How does a nanobody hold on to a helical surface where greasy side chains lie among polar and charged ones? It has to cover the nonpolar atoms without stranding the polar groups away from water. That was the problem posed by this target, an anti-sigma factor antagonist from Planctomycetota, or possibly one domain of it. Every structure and binding outcome here was computed, and none was measured.

The target sequence: MEQGQPRIEIEYGLDVTFATFTEEKILEEQQIKELQDALDAVIEKNENKKLILNFVNVKFMTSAVLGLLVRVHKKVIELGGKLQLSNLDSNLRRVFEITQLTKVFDIS

The starting nanobody: QLQLVESGGGLVQAGGSLRLSCTASGSAVLRGWFRQGPGKEREFVAVIFIEVDFAYYVDSVKGRFTISRDNAKNTLYLQMNSLKSEDTAVYYCAALQRGGQFTLYWGKGTRVTVSS

This is the structural model for those sequences.
Amino acid sequence: MEQGQPRIEIEYGLDVTFATFTEEKILEEQQIKELQDALDAVIEKNENKKLILNFVNVKFMTSAVLGLLVRVHKKVIELGGKLQLSNLDSNLRRVFEITQLTKVFDIS
Amino acid sequence: QLQLVESGGGLVQAGGSLRLSCTASGSAVLRGWFRQGPGKEREFVAVIFIEVDFAYYVDSVKGRFTISRDNAKNTLYLQMNSLKSEDTAVYYCAALQRGGQFTLYWGKGTRVTVSS
């Protein structure tokens, strides 16, 4: 297996950027730290454009991922952009309901 | 074993202030405050993610309530100023267990009564 498979795949559009999580499970601290670093770079390049985080592949995540997403939200808003979370399966969406983060995030 | 203990509730006149405290044992991550008024469903009050300097409040308490956390003491606070009769409720702190399972924990609550 070759080294360096990306944890997120980026598609830059004219007015919106898509960041797709490639992994089914987001569980470990090192994994989350690497995602944080990758997303920081994308956010800085994206500036005030809309960013969509696509969860189509994600089936499991820990509550620590909520901290990552809140961080991403704060940074995107500080640059004048918009953040949307897309394709959350129903079990993962329940996490946001429990924490009341459905009132903070734009979720589709 | 995870235990959450709220304190600081009481009877206060409208316009007054109270400071609620919540302590947790175990591996809980203290996240926020909820409240339940008479005959009402439990509602969100405030949430905090200290690792990213983020706090969010329900609109009815913005500017009046401040959530904070002291990590050294593993204690969550809610400073409530300019209290109104509609703030009368049992207040619960809330925590998430660290790890793979999403389980929200509440304490037994502390009663706040705001008299006019």

Residues are numbered sequentially along each chain, not by an antibody convention. Each step was compared with the parent sequence, the best design up to that point.

## Step 1: Phe49Ile

Phe49Ile, in the binder's CDR2 loop, outperformed the starting design in silico and was kept. The ring had lain against target Leu66, Gly67, Val70 and Leu101, whereas isoleucine retained only Leu101. The binder shifted, bringing its Phe34 onto target Ile98 and its Gly100 into a backbone hydrogen bond with target Ser63, so the benefit may have come from the new seating.

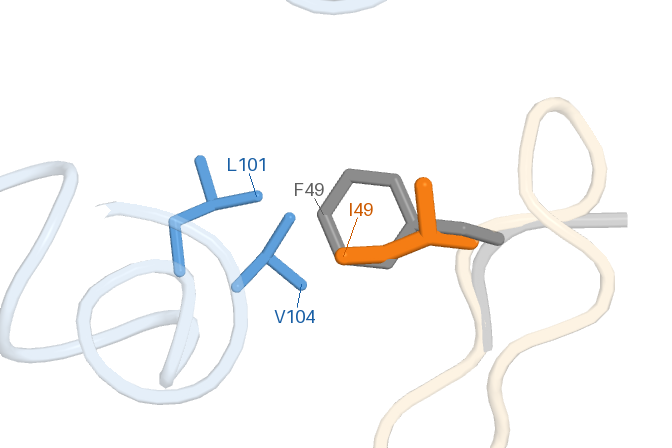
Phe49Ile near target Leu101 and Val104, with the old binder laid onto the new pose, the old side chain gray, the new one orange and target residues blue. Throughout, dashed lines are the polar contacts of just the one model drawn; some don't hold up in repeat predictions, and the text doesn't count them.

## Step 2: Glu51Tyr

In the same loop, Glu51Tyr ran about level with the parent sequence in silico and was not adopted. Glutamate had touched target Val70, and tyrosine touched Gly67 instead, apparently an even trade along that helix.

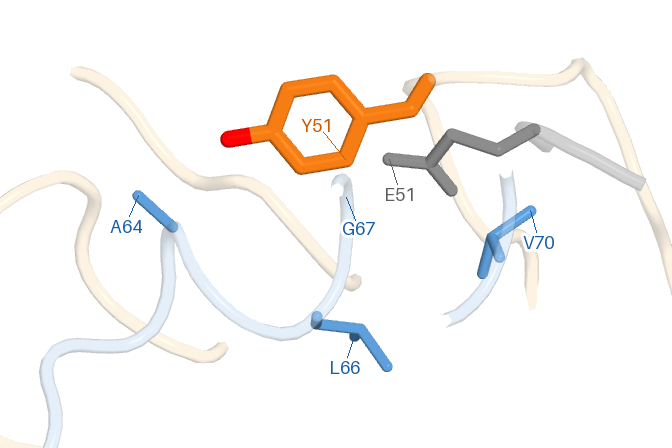
Glu51Tyr beside target Ala64, Leu66, Gly67 and Val70.

## Step 3: Tyr56Glu, Arg98Ser and Gly100Leu

Together, Tyr56Glu, Arg98Ser and Gly100Leu underperformed in silico and were dropped. Binder Tyr56, just past CDR2, had rested on target Gln100 and Lys103, while in CDR3, Arg98 grazed target Ser63 and Gly100 hydrogen-bonded to it. The variant could not be placed reliably. Losing a ring or a flexible glycine might have hurt, but no mutation could be singled out.

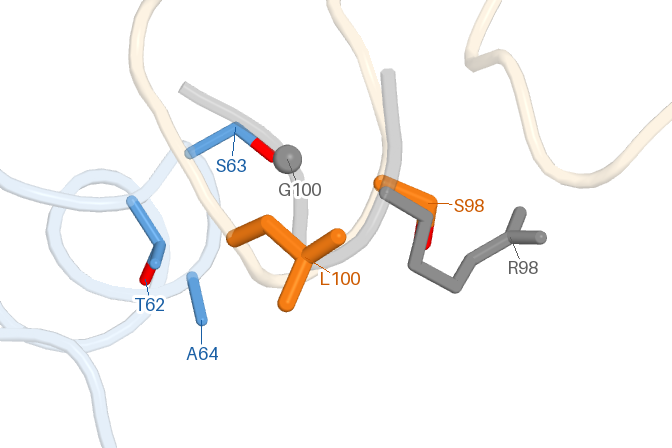
Gly100Leu and Arg98Ser laid onto the earlier pose, near target Thr62, Ser63 and Ala64.

## Step 4: Arg31Leu, Phe102Leu and Leu104Trp

The combination of Arg31Leu in CDR1 with Phe102Leu and Leu104Trp in CDR3 underperformed badly in silico. Binder Phe102 had nestled among target Met61, Ser63, Leu92, Val95 and Phe96. Binder Leu104 had met target Ile98 and Thr99, and Arg31 had just brushed target Leu66. Leucine may have underfilled the ring's place, or tryptophan crowded its neighbours, but no dependable structure emerged to check either idea.

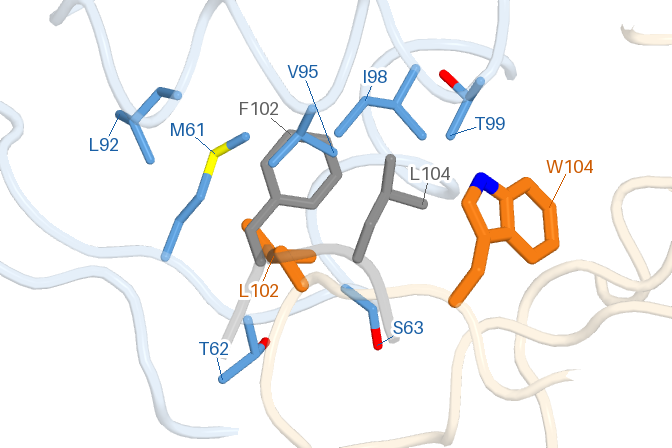
Phe102Leu and Leu104Trp with target Met61, Leu92, Val95, Ile98 and Thr99.

## Step 5: Val47Gln, Gly99Tyr and Phe102Ser

With Val47Gln, Gly99Tyr and Phe102Ser, the design again underperformed by a wide margin in silico. Binder Val47, at the foot of CDR2, had contacted target Gln100, and binder Gly99 had made a backbone hydrogen bond to target Ser63. The new arrangement was uncertain. Replacing the Phe102 ring with a small polar group was one plausible cause.

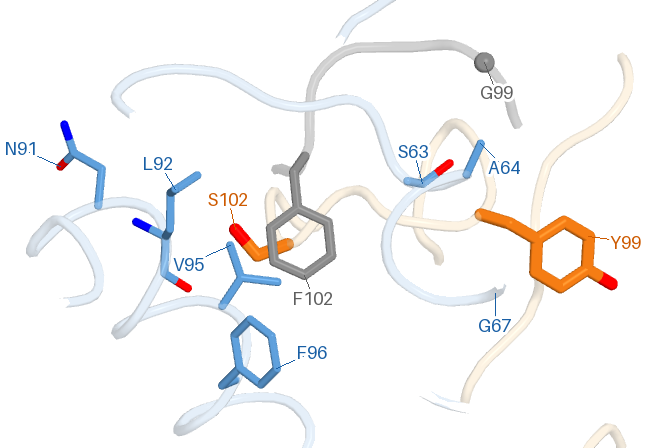
Phe102Ser and Gly99Tyr laid onto the earlier pose, near target Ser63, Gly67, Leu92, Val95 and Phe96.

## Step 6: Phe102His

Phe102His alone greatly underperformed the parent sequence in silico, leaving no trustworthy pose. Histidine keeps a flat ring but adds polar nitrogens, which probably suited target Met61, Leu92, Val95 and Phe96 poorly. A need for a large nonpolar ring here would also fit the results with leucine and serine.

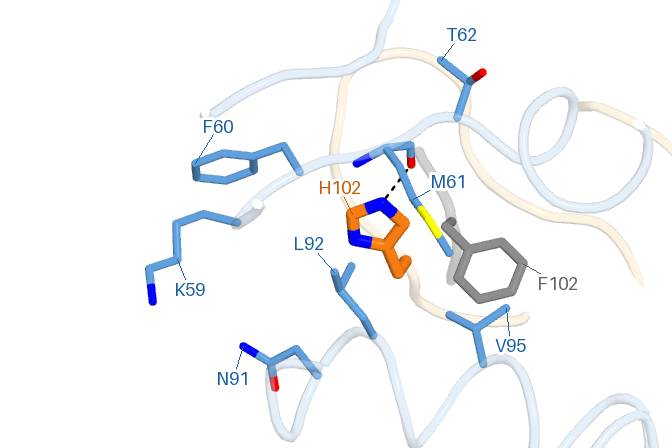
Phe102His with target Met61, Thr62, Asn91, Leu92 and Val95.

## Step 7: Val47Ile, Tyr56Leu and Leu104His

The variant carrying Val47Ile, Tyr56Leu and Leu104His underperformed in silico. Between them, the original residues had covered target Ile98, Thr99, Gln100 and Lys103. A polar histidine beside target Ile98 might have been costly, but the placement was unresolved and the effects could not be separated.

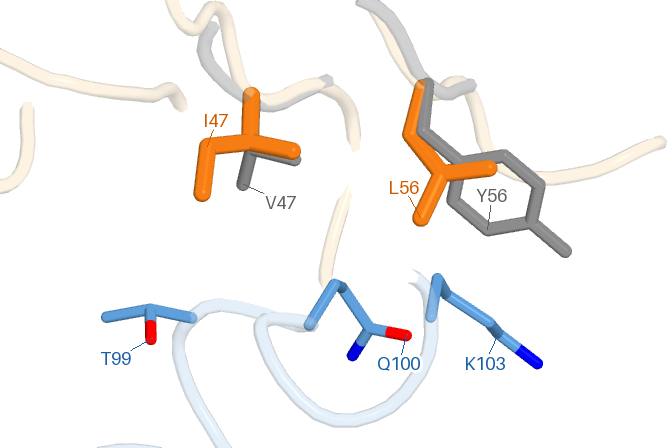
Tyr56Leu and Val47Ile laid onto the earlier pose, near target Thr99, Gln100 and Lys103.

## Step 8: Ile49Val

Trimming a carbon with Ile49Val gave a design that underperformed in silico, so isoleucine stayed. The contact moved from target Leu101 to target Val104. Valine was perhaps too short to reach Leu101, which both isoleucine and phenylalanine had touched.

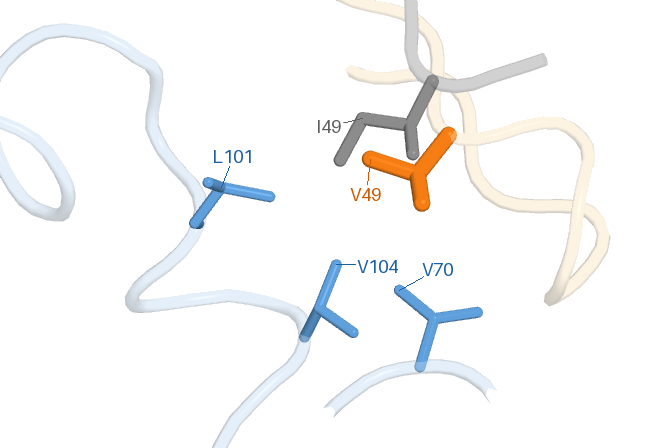
Ile49Val beside target Val70, Leu101 and Val104.

## Step 9: Gln97Arg

Back in CDR3, Gln97Arg underperformed in silico and was set aside. Glutamine had formed a backbone hydrogen bond with target Ser63, while arginine found no lasting partner. The longer, charged side chain may have disturbed the loop's position.

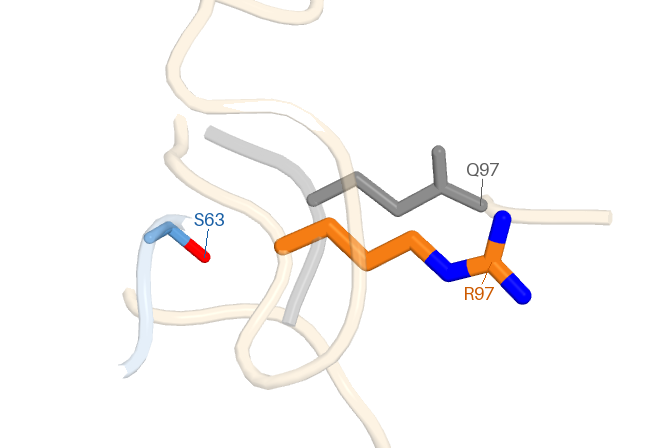
Gln97Arg next to target Ser63.

## Step 10: Phe54Ile

The CDR2 mutation Phe54Ile outperformed the parent sequence in silico and was carried forward with Ile49. Phenylalanine had leaned on target Lys103 and Val104, yet isoleucine made no consistent contact. Elsewhere, binder Phe102 gained target Leu66, and binder Tyr56 lost target Gln100. These contacts did not clearly explain the improvement.

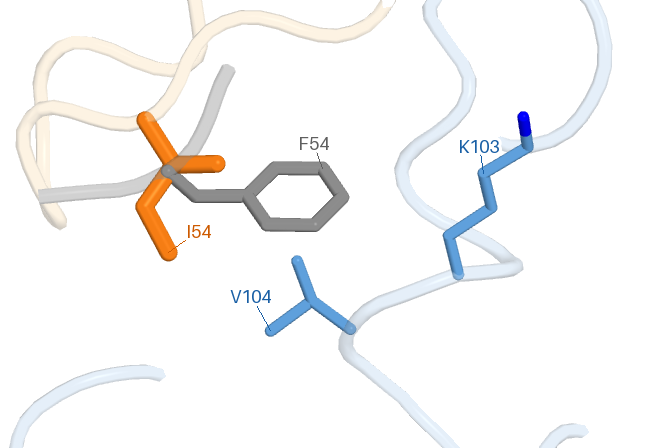
Phe54Ile beside target Lys103 and Val104.

## Step 11: Arg98Phe

Arg98Phe underperformed heavily in silico. Arginine had only skimmed target Ser63, and the variant had no well-defined position on the target. So faint a contact did not account for so large a loss.

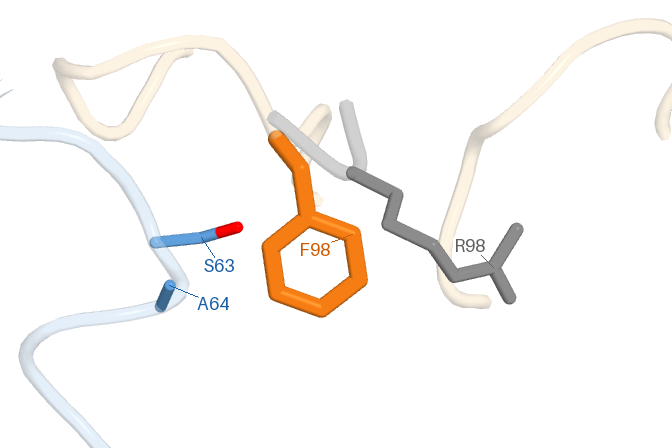
Arg98Phe laid onto the earlier pose, near target Ser63 and Ala64.

## Step 12: Arg31Asp

A charge reversal, Arg31Asp, outperformed in silico and joined the parent sequence. Arginine's glancing contact with target Leu66 disappeared, and aspartate made no steady one. However, binder Val29 now met target Ser63, and binder Leu30 met target Leu66 and Thr99, although binder Val47 and Phe102 gave up some packing. Removing the long arginine may have let CDR1 settle closer.

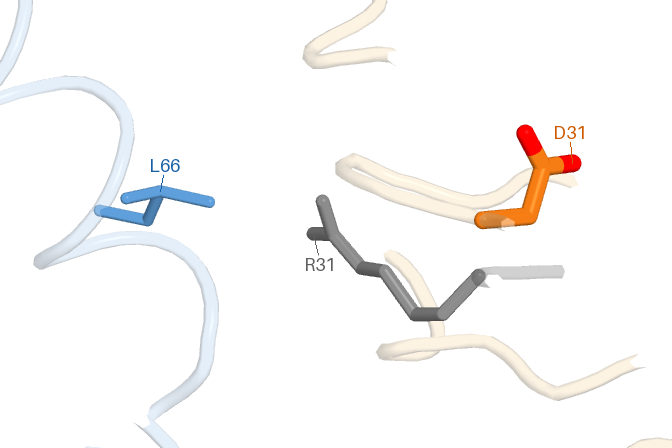
Arg31Asp near target Leu66.

## Step 13: Ile49Phe

Restoring the original ring with Ile49Phe made the design underperform sharply in silico. Phenylalanine kept isoleucine's contacts with target Val70 and Leu101 and added Leu66. But binder Leu30 lost target Thr99 and Leu101, and binder Phe34 lost target Ile98. In this background, the extra bulk seemed to come at its neighbours' expense.

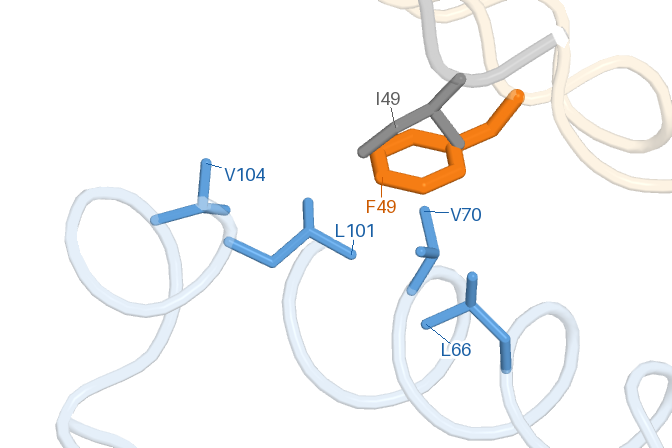
Ile49Phe among target Leu66, Val70, Leu101 and Val104.

## Step 14: Arg98Phe with Asp31 present

On the newer parent sequence, Arg98Phe once more underperformed severely in silico. Where arginine had hardly reached target Ser63, the ring lay on Thr62 and Ser63. The binder moved, its Leu30 leaving target Leu66 and Thr99 and its Ile49 exchanging target Leu101 for Leu66. New CDR2 contacts with target Ala64 and Gly67 apparently did not compensate.

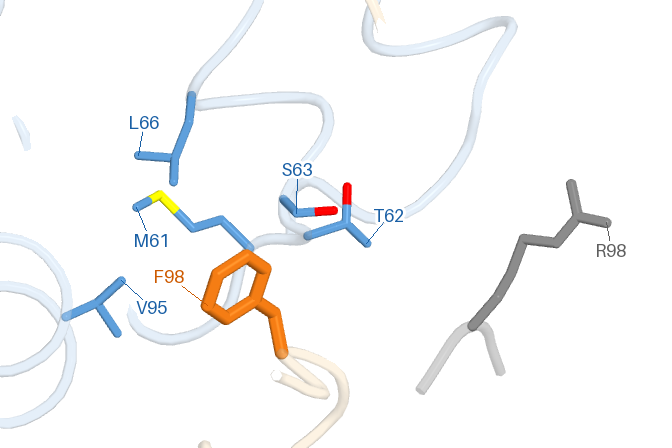
Arg98Phe near target Met61, Thr62, Ser63, Leu66 and Val95, with the old binder laid onto the new pose.

## Step 15: Asp31Met, Ile49Phe and Arg98Phe

Made together, Asp31Met, Ile49Phe and Arg98Phe outperformed the parent sequence in silico, and all were kept. Binder Met31, like aspartate, had no persistent target contact. Phe49 covered target Val70 and Leu101 as isoleucine had, and Phe98 lay against target Thr62 and Ser63. The pose shifted, giving framework Arg42 and Phe44 backbone hydrogen bonds to target Gln100, while binder Leu30 lost target Leu66 and Leu101.

Each phenylalanine had been very costly alone. An uncharged residue at 31 may have allowed a seating that accommodated both, but neither methionine alone nor the pair of rings alone was tested, so the credit belonged to the combination.

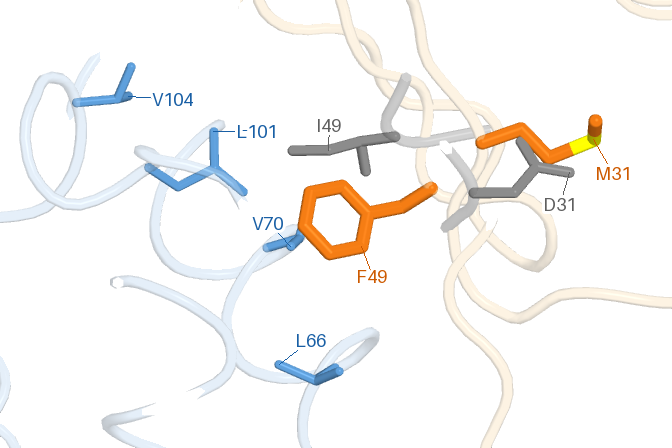
Ile49Phe and Asp31Met with target Leu66, Val70, Leu101 and Val104.

## Step 16: Gly99Asp

Gly99Asp roughly matched the parent sequence in silico, and glycine stayed. Neither residue held a contact with the target, suggesting that this CDR3 position had room for a charge in this pose.

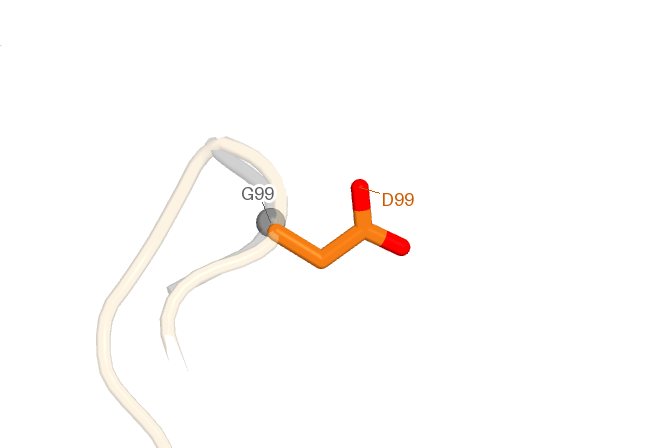
Gly99Asp, with no target residue close enough to be drawn.

## What the predictions favored

The best design came from step 15 and far outperformed the start in silico, with a confidently predicted interface. Its net mutations were Arg31Met, Phe54Ile and Arg98Phe.

Its sequence: QLQLVESGGGLVQAGGSLRLSCTASGSAVLMGWFRQGPGKEREFVAVIFIEVDIAYYVDSVKGRFTISRDNAKNTLYLQMNSLKSEDTAVYYCAALQFGGQFTLYWGKGTRVTVSS

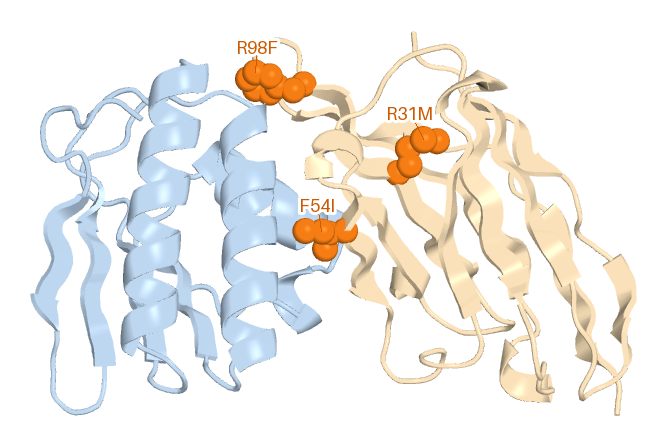
The whole final complex, with the target pale blue, the binder pale orange and the side chains that differ from the start as orange spheres.

The predictions favored a broad nonpolar face with a few hydrogen bonds. The clearest preference was for phenylalanine at binder position 102, which finished against target Ser63, Leu66 and Val95. Beside it, binder Leu96 and Leu104 covered target Val95 and Ile98.

Around target Val70, the favored design gathered Phe49, Val52, Ile54 and Tyr56, whose polar ring also hydrogen-bonded to target His73. Position 49 did best with a hydrophobic side chain long enough to reach target Leu101, and position 54 with isoleucine over phenylalanine. Binder Phe44 and Val47 also covered Leu101, next to the backbone hydrogen bonds with target Gln100.

The predictions argued against smaller or polar residues at binder position 102, valine at 49 and arginine at 97, and favored replacing the arginine at 31. With Asp31 present, they also argued against adding phenylalanine singly at 49 or 98. Those rings were favored when introduced together with Met31, so the three positions are best judged as a set.